Edits to a nanobody modelled against a DUF3572 domain-containing protein

The target was a DUF3572 domain-containing protein from Rhodospirillales, possibly a single domain of it.

Target sequence: MKAEQAETIGLMALAYLAGREDLLQRFLGETGMSAGDLRAAAGDPAALGGILDFLLGDDSRVLDFAAGAGLRPEDPLRARHSLPGHHPGDRGAL

Starting nanobody sequence: DVQLQASGGGSVQAGGSLRLSCVASQNVFRNYVFGWYRQVPGSQRERVALIAGKFTAYAGSVEGRFTISRDNAKNSIYLQMNNLKPEDSAVYYCRARRGPSYWGQGTQVTVSS

Structure prediction before any mutation:
């Protein structure tokens, strides 16, 4: 997946999270991020990767995200692997 | 194939306001990320504002002064620019993306002191 496409999917994930107050509060609590940090994530591909990690941690979350964004079920994972900050040994995930 | 037409640029004195419009073709998909960018000669385009669904984000230099919005029924994206400064003078571009990016033609904004 090209970096520009992965960044776009990351931005869609940020928008999804921002519109789901229940998930947003859990994400902020788990990461220690402020609301200001979340808004800054729009300019930070590594932070976008972290948002995708949160969604990918629950199959029903990530599938709901993909359906609402008009993405294929595999697209969030593919986007995650094209963004910085994924596990260093996880080069074969795609 | 999204076609974008930007308009609303012009000349204004510092402290003034302008509203930019970007009309997308009838084939615009609702799941696009839209943005406004600006460029001064000799520099890269910089993102000024972004909208995805109801989420918006702004460059720090324009926060509190600029507002991005969209009207899905009119396939249009807007940038309301208030309290304009000479530093805001640039060519402004709209962008639509869902994978490939589509760019509008630029519209010149000139702010005189």
């Amino acid at each position: 997946m090209k970096a520009e496409q992965a960044e776009t999917i990351g931005l869609m994930a940020l928008a999804y999270l921002a519109g789901r107050e229940d998930l947003l509060q859990r994400f902020l609590g788990e990461t220690g991020m402020s609301a200001g940090d979340l808004r800054a994530a729009a300019g930070d591909p590594a932070a976008l990767g972290g948002i995708l990690d949160f969604l990918l941690g629950d199959d029903s979350r990530v599938l709901d995200f993909a359906a609402g964004a008009g993405l294929r079920p595999e697209d969030p994972l593919r986007a995650r692997h094209s963004l910085p900050g994924h596990h260093p040994g996880d080069r074969g995930a795609l | 194939d999204v076609q974008l037409q930007a308009s609303g640029g012009g000349s204004v004195q510092a402290g003034g306001s302008l509203r930019l419009s970007c009309v997308a073709s009838q084939n615009v998909f609702r799941n696009y990320v839209f943005g406004w960018y600006r460029q001064v000669p000799g520099s890269q385009r910089e993102r000024v504002a972004l909208i995805a669904g109801k989420f918006t984000a702004y460059a720090g230099s324009v926060e509190g002064r600029f507002t991005i919005s969209r009207d899905n029924a009119k396939n249009s994206i807007y940038l309301q620019m208030n309290n304009l400064k000479p530093e805001d003078s640039a060519v402004y571009y709209c962008r639509a993306r869902r994978g490939p990016s589509y760019w509008g033609q630029g519209t010149q904004v000139t702010v005189s002191s």

The site was largely helical. It comprised the target's acidic Glu4 and Glu7, polar Thr8, a nonpolar stretch from Leu11 to Ala18, and surfaces around Arg39 and Ala69. Residues are numbered sequentially along each chain, without an antibody numbering scheme. All structures and outcomes here came from computation, and no affinity was measured. Each mutant of the nanobody was built on the running best, initially the starting design, and compared with it.

The first mutant carried R97Y in CDR3, where arginine had packed against the target's Thr8 and hydrogen-bonded to it. Computed binding went down sharply, and the nanobody had no reliable pose. Tyrosine can also form hydrogen bonds, but its rigid ring probably could not present its polar group as the flexible arginine had.

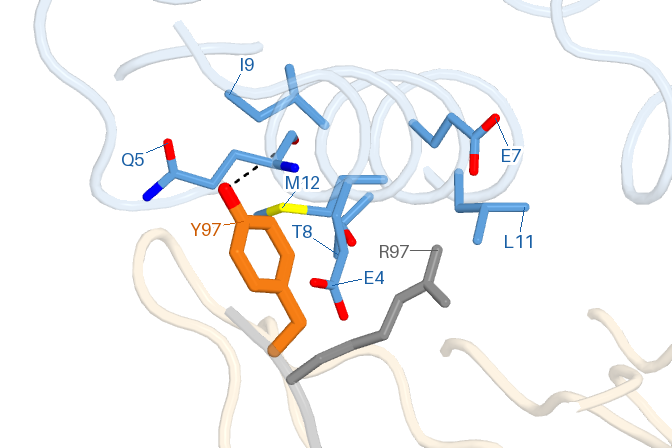
R97Y near the target's Glu4, Glu7, Thr8 and Leu11, with the old side chain in gray, the new one in orange and target residues in blue. Dashes in these pictures mark polar contacts in a single prediction; only those that persist from model to model count as bonds in the text.

S101Y replaced a CDR3 serine that hydrogen-bonded to the target's Glu4. It was predicted to weaken binding greatly, leaving the placement of the nanobody uncertain. The hydroxyl of tyrosine lies much farther from the backbone and may have overshot the carboxylate.

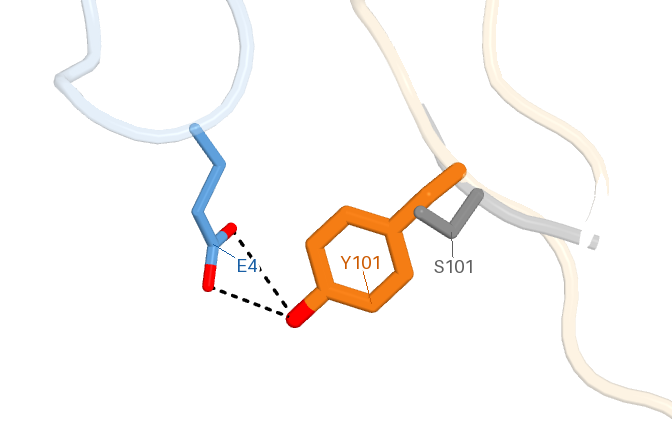
S101Y beside the target's Glu4.

Another mutant combined N31Y, A57D and R97L. Asn31 in CDR1 had rested on the target's Ala69, Ala57 in CDR2 had grazed the target's Arg39 and Ala42, and Arg97 had bonded to the target's Thr8. Computed binding fell steeply, with no dependable complex. Leucine could not keep the side-chain hydrogen bond, but the added ring or negative charge could also have been responsible.

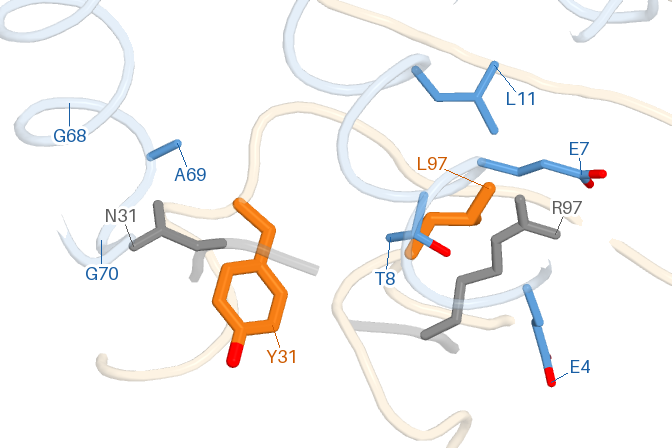
R97L and N31Y with target residues including Thr8 and Ala69.

R97Q exchanged the arginine lying against the target's Thr8 for a neutral amide. Computed binding stayed about level, and the starting design was retained. Gln97 kept both the packing and the hydrogen bond, which suggested that a long, flexible polar side chain sufficed here without a positive charge.

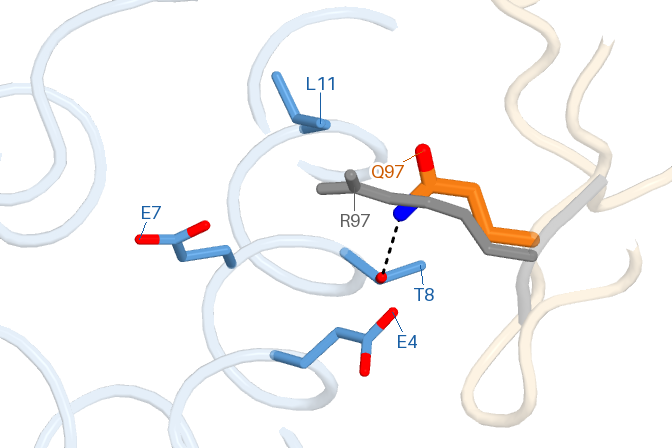
R97Q near the target's Glu4, Glu7, Thr8 and Leu11.

R97Q was then joined by N31S and S101H, so that the residues touching the target's Thr8, Ala69 and Glu4, respectively, changed together. The combination was predicted to weaken binding severely and gave no trustworthy pose. Since R97Q alone had been tolerated, the cause probably involved one or both of the other edits.

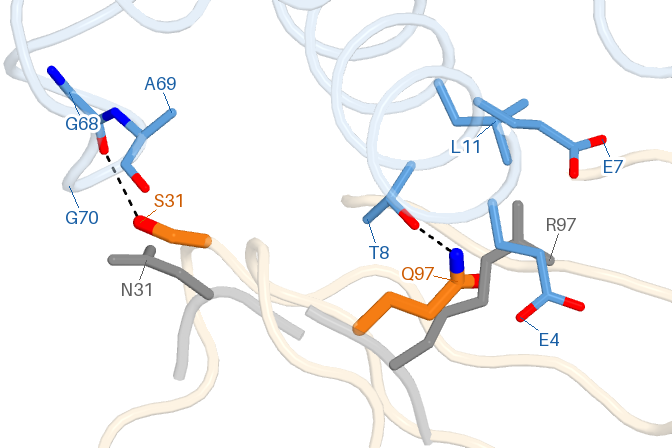
R97Q and N31S with target residues including Thr8 and Ala69.

R97T put a short, branched alcohol in place of the arginine bonded to the target's Thr8. Computed binding dropped far below that of the running best, and the binding orientation was unresolved. Polarity alone seemed insufficient, since threonine lacks the reach that arginine and glutamine share.

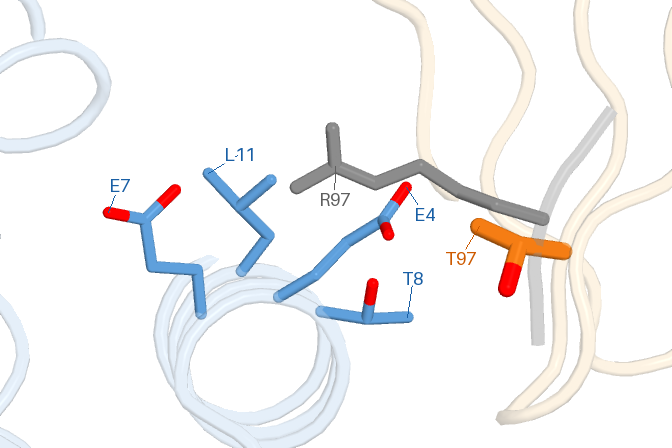
R97T near the target's Glu4, Glu7, Thr8 and Leu11.

G53N added a side chain at a CDR2 glycine that had no persistent contact with the target. The edit was predicted to strengthen binding, and this mutant became the running best. Asn53 made no steady contact either, so direct interactions did not explain the gain. Asparagine is less flexible than glycine and may have steadied the loop.

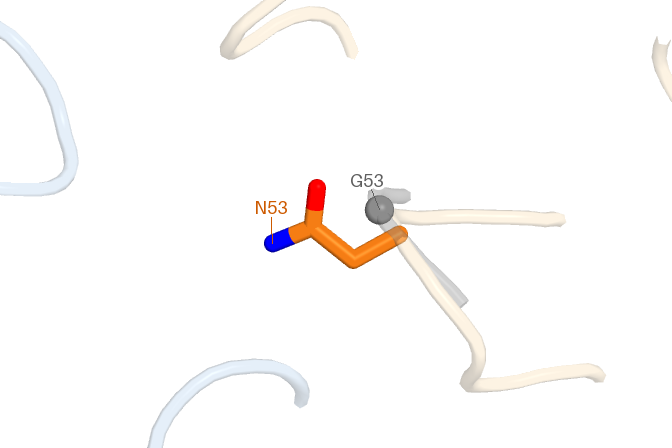
G53N, with no target residue near enough to be drawn.

On this background, N31T altered the CDR1 asparagine that packed on the target's Ala69. Computed binding went down, and Asn31 was kept. Thr31 still touched Ala69, and the nanobody's Phe55 gained packing against the target's Ala42, so the contacts offered no clear reason for the decline.

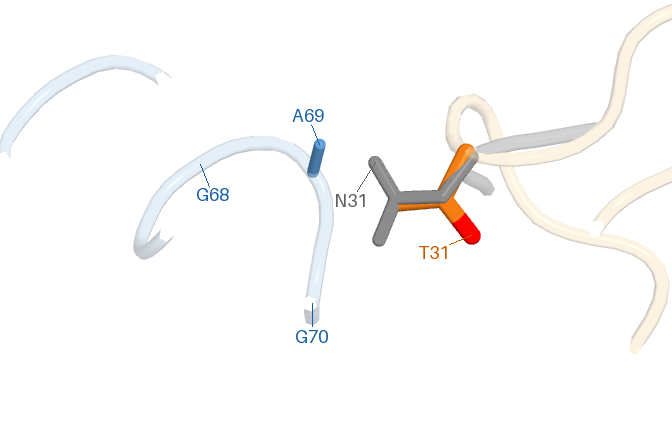
N31T beside the target's Gly68, Ala69 and Gly70.

S101Y was tested again, now alongside Asn53, with the original serine still bonded to the target's Glu4. Computed binding went down by a wide margin, and no pose could be assigned with confidence. The agreement between backgrounds suggested that a bulky ring fitted poorly next to this glutamate.

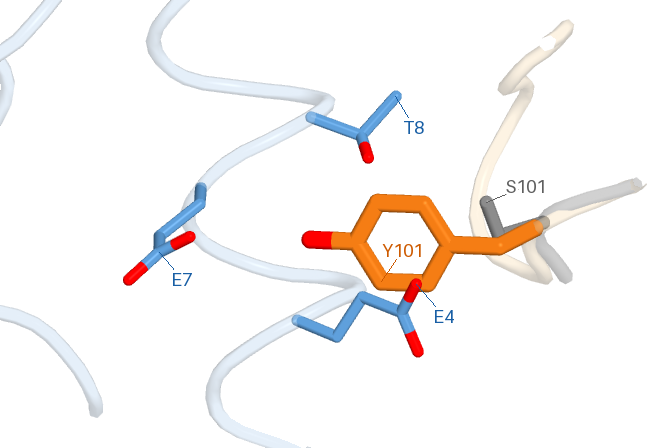
S101Y overlaid near the target's Glu4, Glu7 and Thr8.

L50F enlarged a CDR2 leucine that packed against the target's Leu11. The edit was predicted to weaken binding substantially, and the model did not settle on a convincing complex. Both side chains are hydrophobic, so shape was the likelier cause: a broad, flat ring may not have fitted where the two leucines had met.

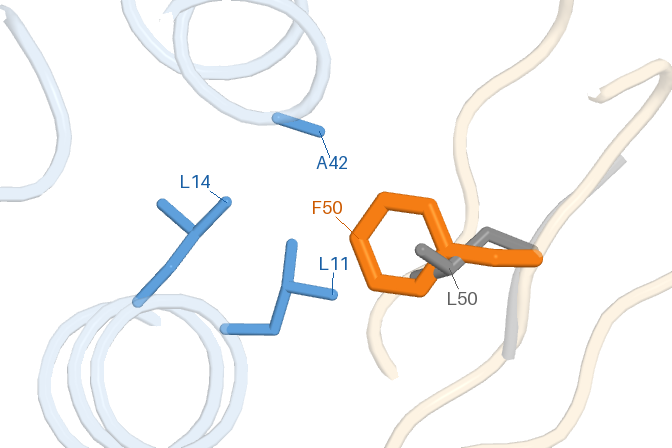
L50F near the target's Leu11, Leu14 and Ala42.

V33R replaced the CDR1 valine, which also lay against the target's Leu11. A large fall in computed binding followed, with no credible docked arrangement. Arginine probably brought too much bulk to this nonpolar contact, along with a charge that would be costly to bury.

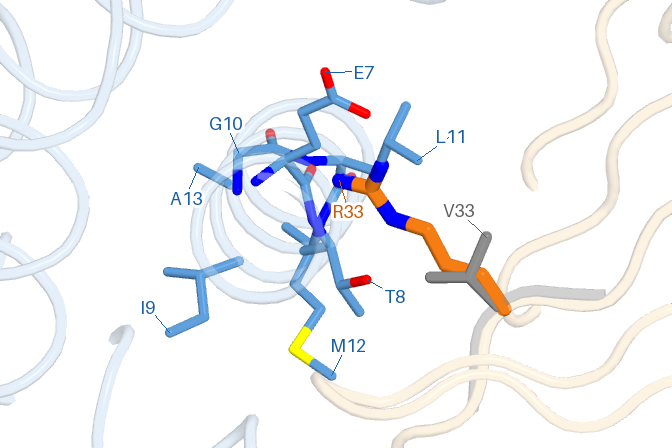
V33R overlaid near target residues including Thr8, Leu11 and Met12.

R97L was next made by itself. In the running best, Arg97 packed on and hydrogen-bonded to the target's Thr8, bonded to the backbone of its Glu4 and formed a salt bridge with its Glu7. Computed binding went down heavily, and the pose became unreliable. A leucine side chain could supply none of those polar interactions, consistent with the apparent need for both reach and polarity.

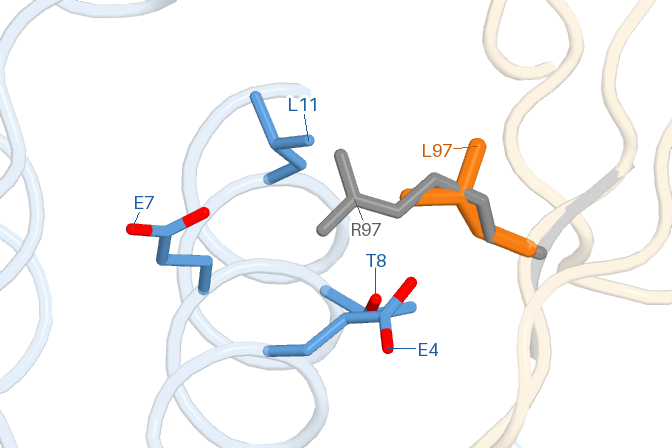
R97L overlaid near the target's Glu4, Glu7, Thr8 and Leu11.

A57P changed the CDR2 alanine that only brushed the target's Arg39 and Ala42. It was predicted to weaken binding considerably. Pro57 did pack on Ala42, so the local contacts did not account for the loss. Proline restricts the backbone and removes its amide hydrogen, which may have disturbed the segment carrying the nanobody's Phe55.

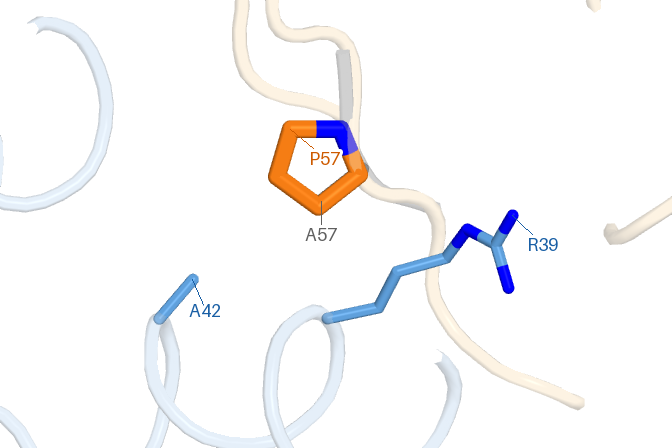
A57P beside the target's Arg39 and Ala42.

N31H, A52N and F55Y were introduced together. Asn31 had touched the target's Ala69, and in CDR2, Ala52 had lightly met the target's Ala15 while Phe55 covered its Leu14, Ala15, Ala18 and Arg39. Computed binding was much lower, and no well-defined complex emerged. The CDR2 edits both added polar groups facing a mostly nonpolar surface, a plausible penalty, although their effects could not be separated from each other or from N31H.

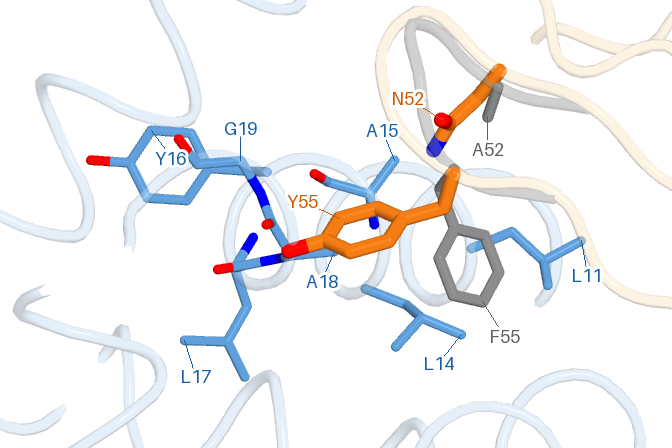
F55Y and A52N overlaid near target residues including Leu14, Ala15 and Ala18.

A further mutant combined V33A, K54E and R97Q. Val33 had packed on the target's Leu11, Lys54 in CDR2 had made no lasting contact, and Arg97 had engaged the target's Glu4, Glu7 and Thr8. Computed binding went up markedly, and all three edits joined G53N in the running best.

The nanobody shifted on the target. Ala33 now packed on the target's Met12, the backbone of Glu54 hydrogen-bonded to the target's Arg39, and Gln97 only skimmed the target's Thr8 and Met12. Elsewhere, Asn31 gained packing on the target's Gly68, and framework Tyr37 packed against and hydrogen-bonded to the target's Glu4. The nanobody's Arg47, Arg98 and Ser101 lost their hydrogen bonds to the target's Ala42 backbone, Gly70 backbone and Glu4, respectively. Smaller side chains at positions 33 and 97 may have allowed a better seating, and the charge reversal at 54 may have suited the nearby Arg39. No single edit could be credited, and R97Q alone had made little difference on the starting design.

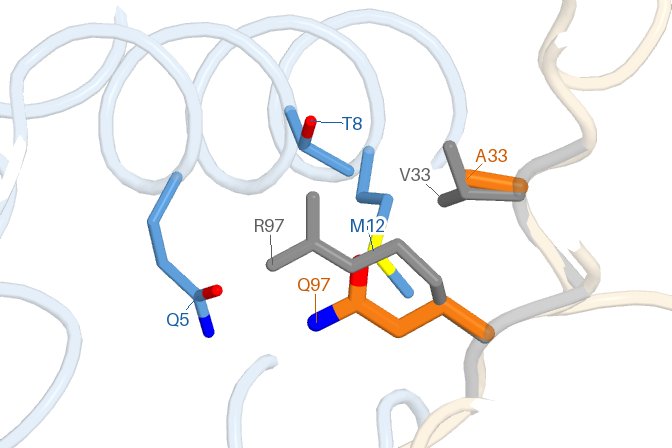
R97Q and V33A in an overlay with the target's Gln5, Thr8 and Met12.

N53Q lengthened the CDR2 asparagine, which in the shifted pose packed on the target's Ala15. Computed binding was essentially unchanged, and Asn53 stayed. Gln53 made the same contact, so the position appeared to have room for either amide.

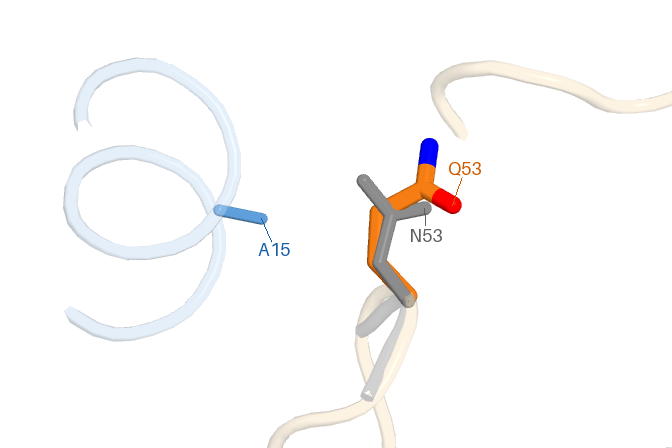
N53Q beside the target's Ala15.

F55K, R95K and G99F came in one mutant. Phe55 had spanned the target's Leu11, Leu14, Ala15, Ala18, Leu38 and Arg39. In CDR3, Arg95 had formed a salt bridge with the target's Glu4, and Gly99 a backbone-to-backbone hydrogen bond with its Ala69. Together the edits were predicted to weaken binding drastically, leaving no reliable pose. Each carried a possible cost: a charge in the hydrophobic patch, a shorter partner for the glutamate, and a ring where the backbones approached closely.

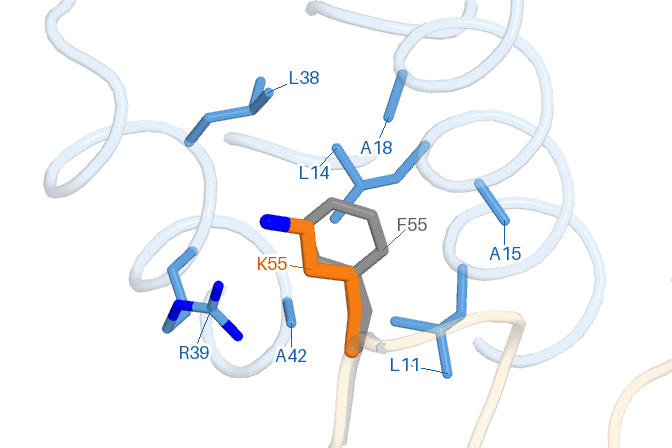
F55K overlaid near target residues including Leu11, Leu14, Leu38 and Arg39.

I51V, F55L and R98Y were also combined. Ile51 in CDR2 had made marginal contact with the target's Leu11, and Phe55 had filled the adjoining hydrophobic patch. Arg98 in CDR3 had hydrogen-bonded to the backbone of the target's Ala67 and Gly68 and packed on its Ala69 and Gly70. Computed binding went down steeply, and the nanobody could not be placed with any certainty. Leucine may have underfilled the patch, and tyrosine may have missed the backbone bonds, but neither edit was isolated.

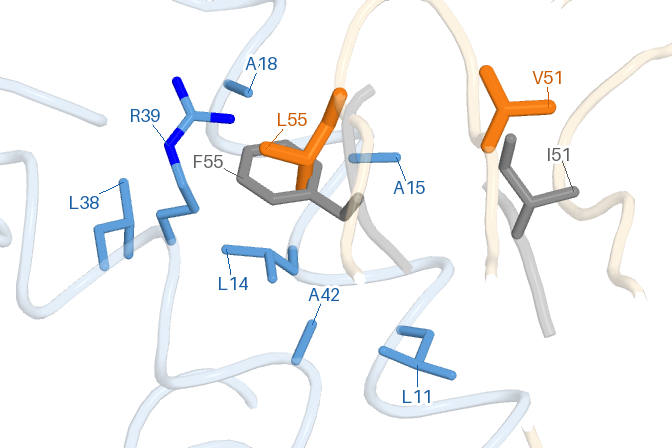
F55L and I51V with target residues including Leu11, Leu14, Ala15 and Leu38.

R98K kept the positive charge of the arginine that lay along the target's Ala67 to Gly70. The edit was predicted to weaken binding and was not adopted. Lys98 still packed on Ala69 but lost the backbone hydrogen bonds and the contact with Gly70. The nanobody's Gln97 gained a hydrogen bond to the target's Gln5, while Phe55 lost touch with the target's Leu38. Arginine's broad guanidinium group probably bridged neighboring carbonyls in a way that the amine of lysine did not.

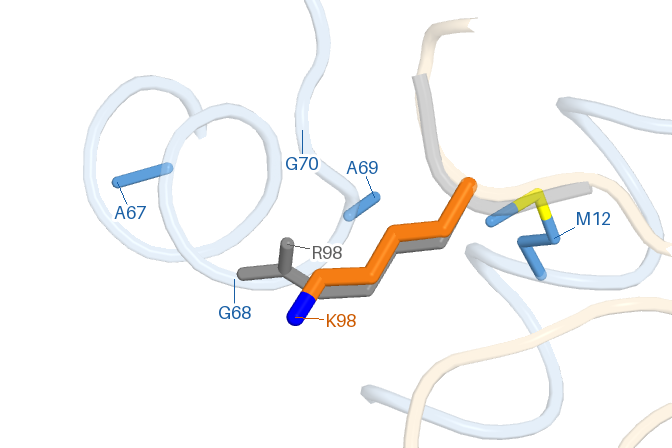
R98K near the target's Met12 and Ala67 to Gly70.

The best design overall carried V33A, G53N, K54E and R97Q. Its computed binding was far above that of the starting design, and its interface was modelled with confidence.

Final nanobody sequence: DVQLQASGGGSVQAGGSLRLSCVASQNVFRNYAFGWYRQVPGSQRERVALIANEFTAYAGSVEGRFTISRDNAKNSIYLQMNNLKPEDSAVYYCRAQRGPSYWGQGTQVTVSS

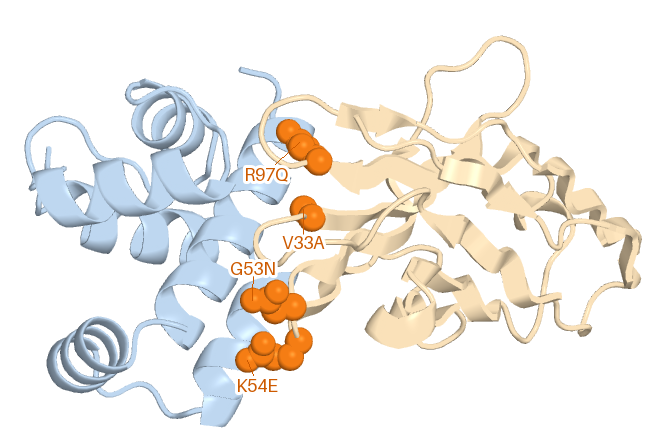
The final complex, with the target in pale blue, the nanobody in pale orange and side chains that differ from the start as orange spheres.

The predictions favored a nonpolar center flanked by polar contacts. Phe55 covered the target's patch from Leu11 to Ala18 together with Leu38 and Arg39, although its replacements were only tested alongside other edits. Around it, Leu50 packed on the target's Thr8 and Leu11, Ala52 on its Leu11 and a small Ala33 on its Met12, while either amide at position 53 suited its Ala15. The acidic end of the site was met by positive charges and hydrogen-bond donors, with Arg95 and Tyr37 on the target's Glu4 and Arg47 paired with its Glu7. At the target's Ala67 to Gly70, the predictions preferred arginine to lysine at position 98 and asparagine to threonine at 31, with Gly99 bonding backbone to backbone.

The models disfavored a ring at nanobody position 50, a bulky charge at 33, proline at 57, tyrosine at 101, and short, aromatic or nonpolar replacements for arginine or glutamine at 97. Those single edits all preceded the shift in pose, so they may not transfer exactly. Overall, the predictions favored preserving the phenylalanine contact and the arginines on either side of it, with compact side chains facing the target's Leu11 and Met12.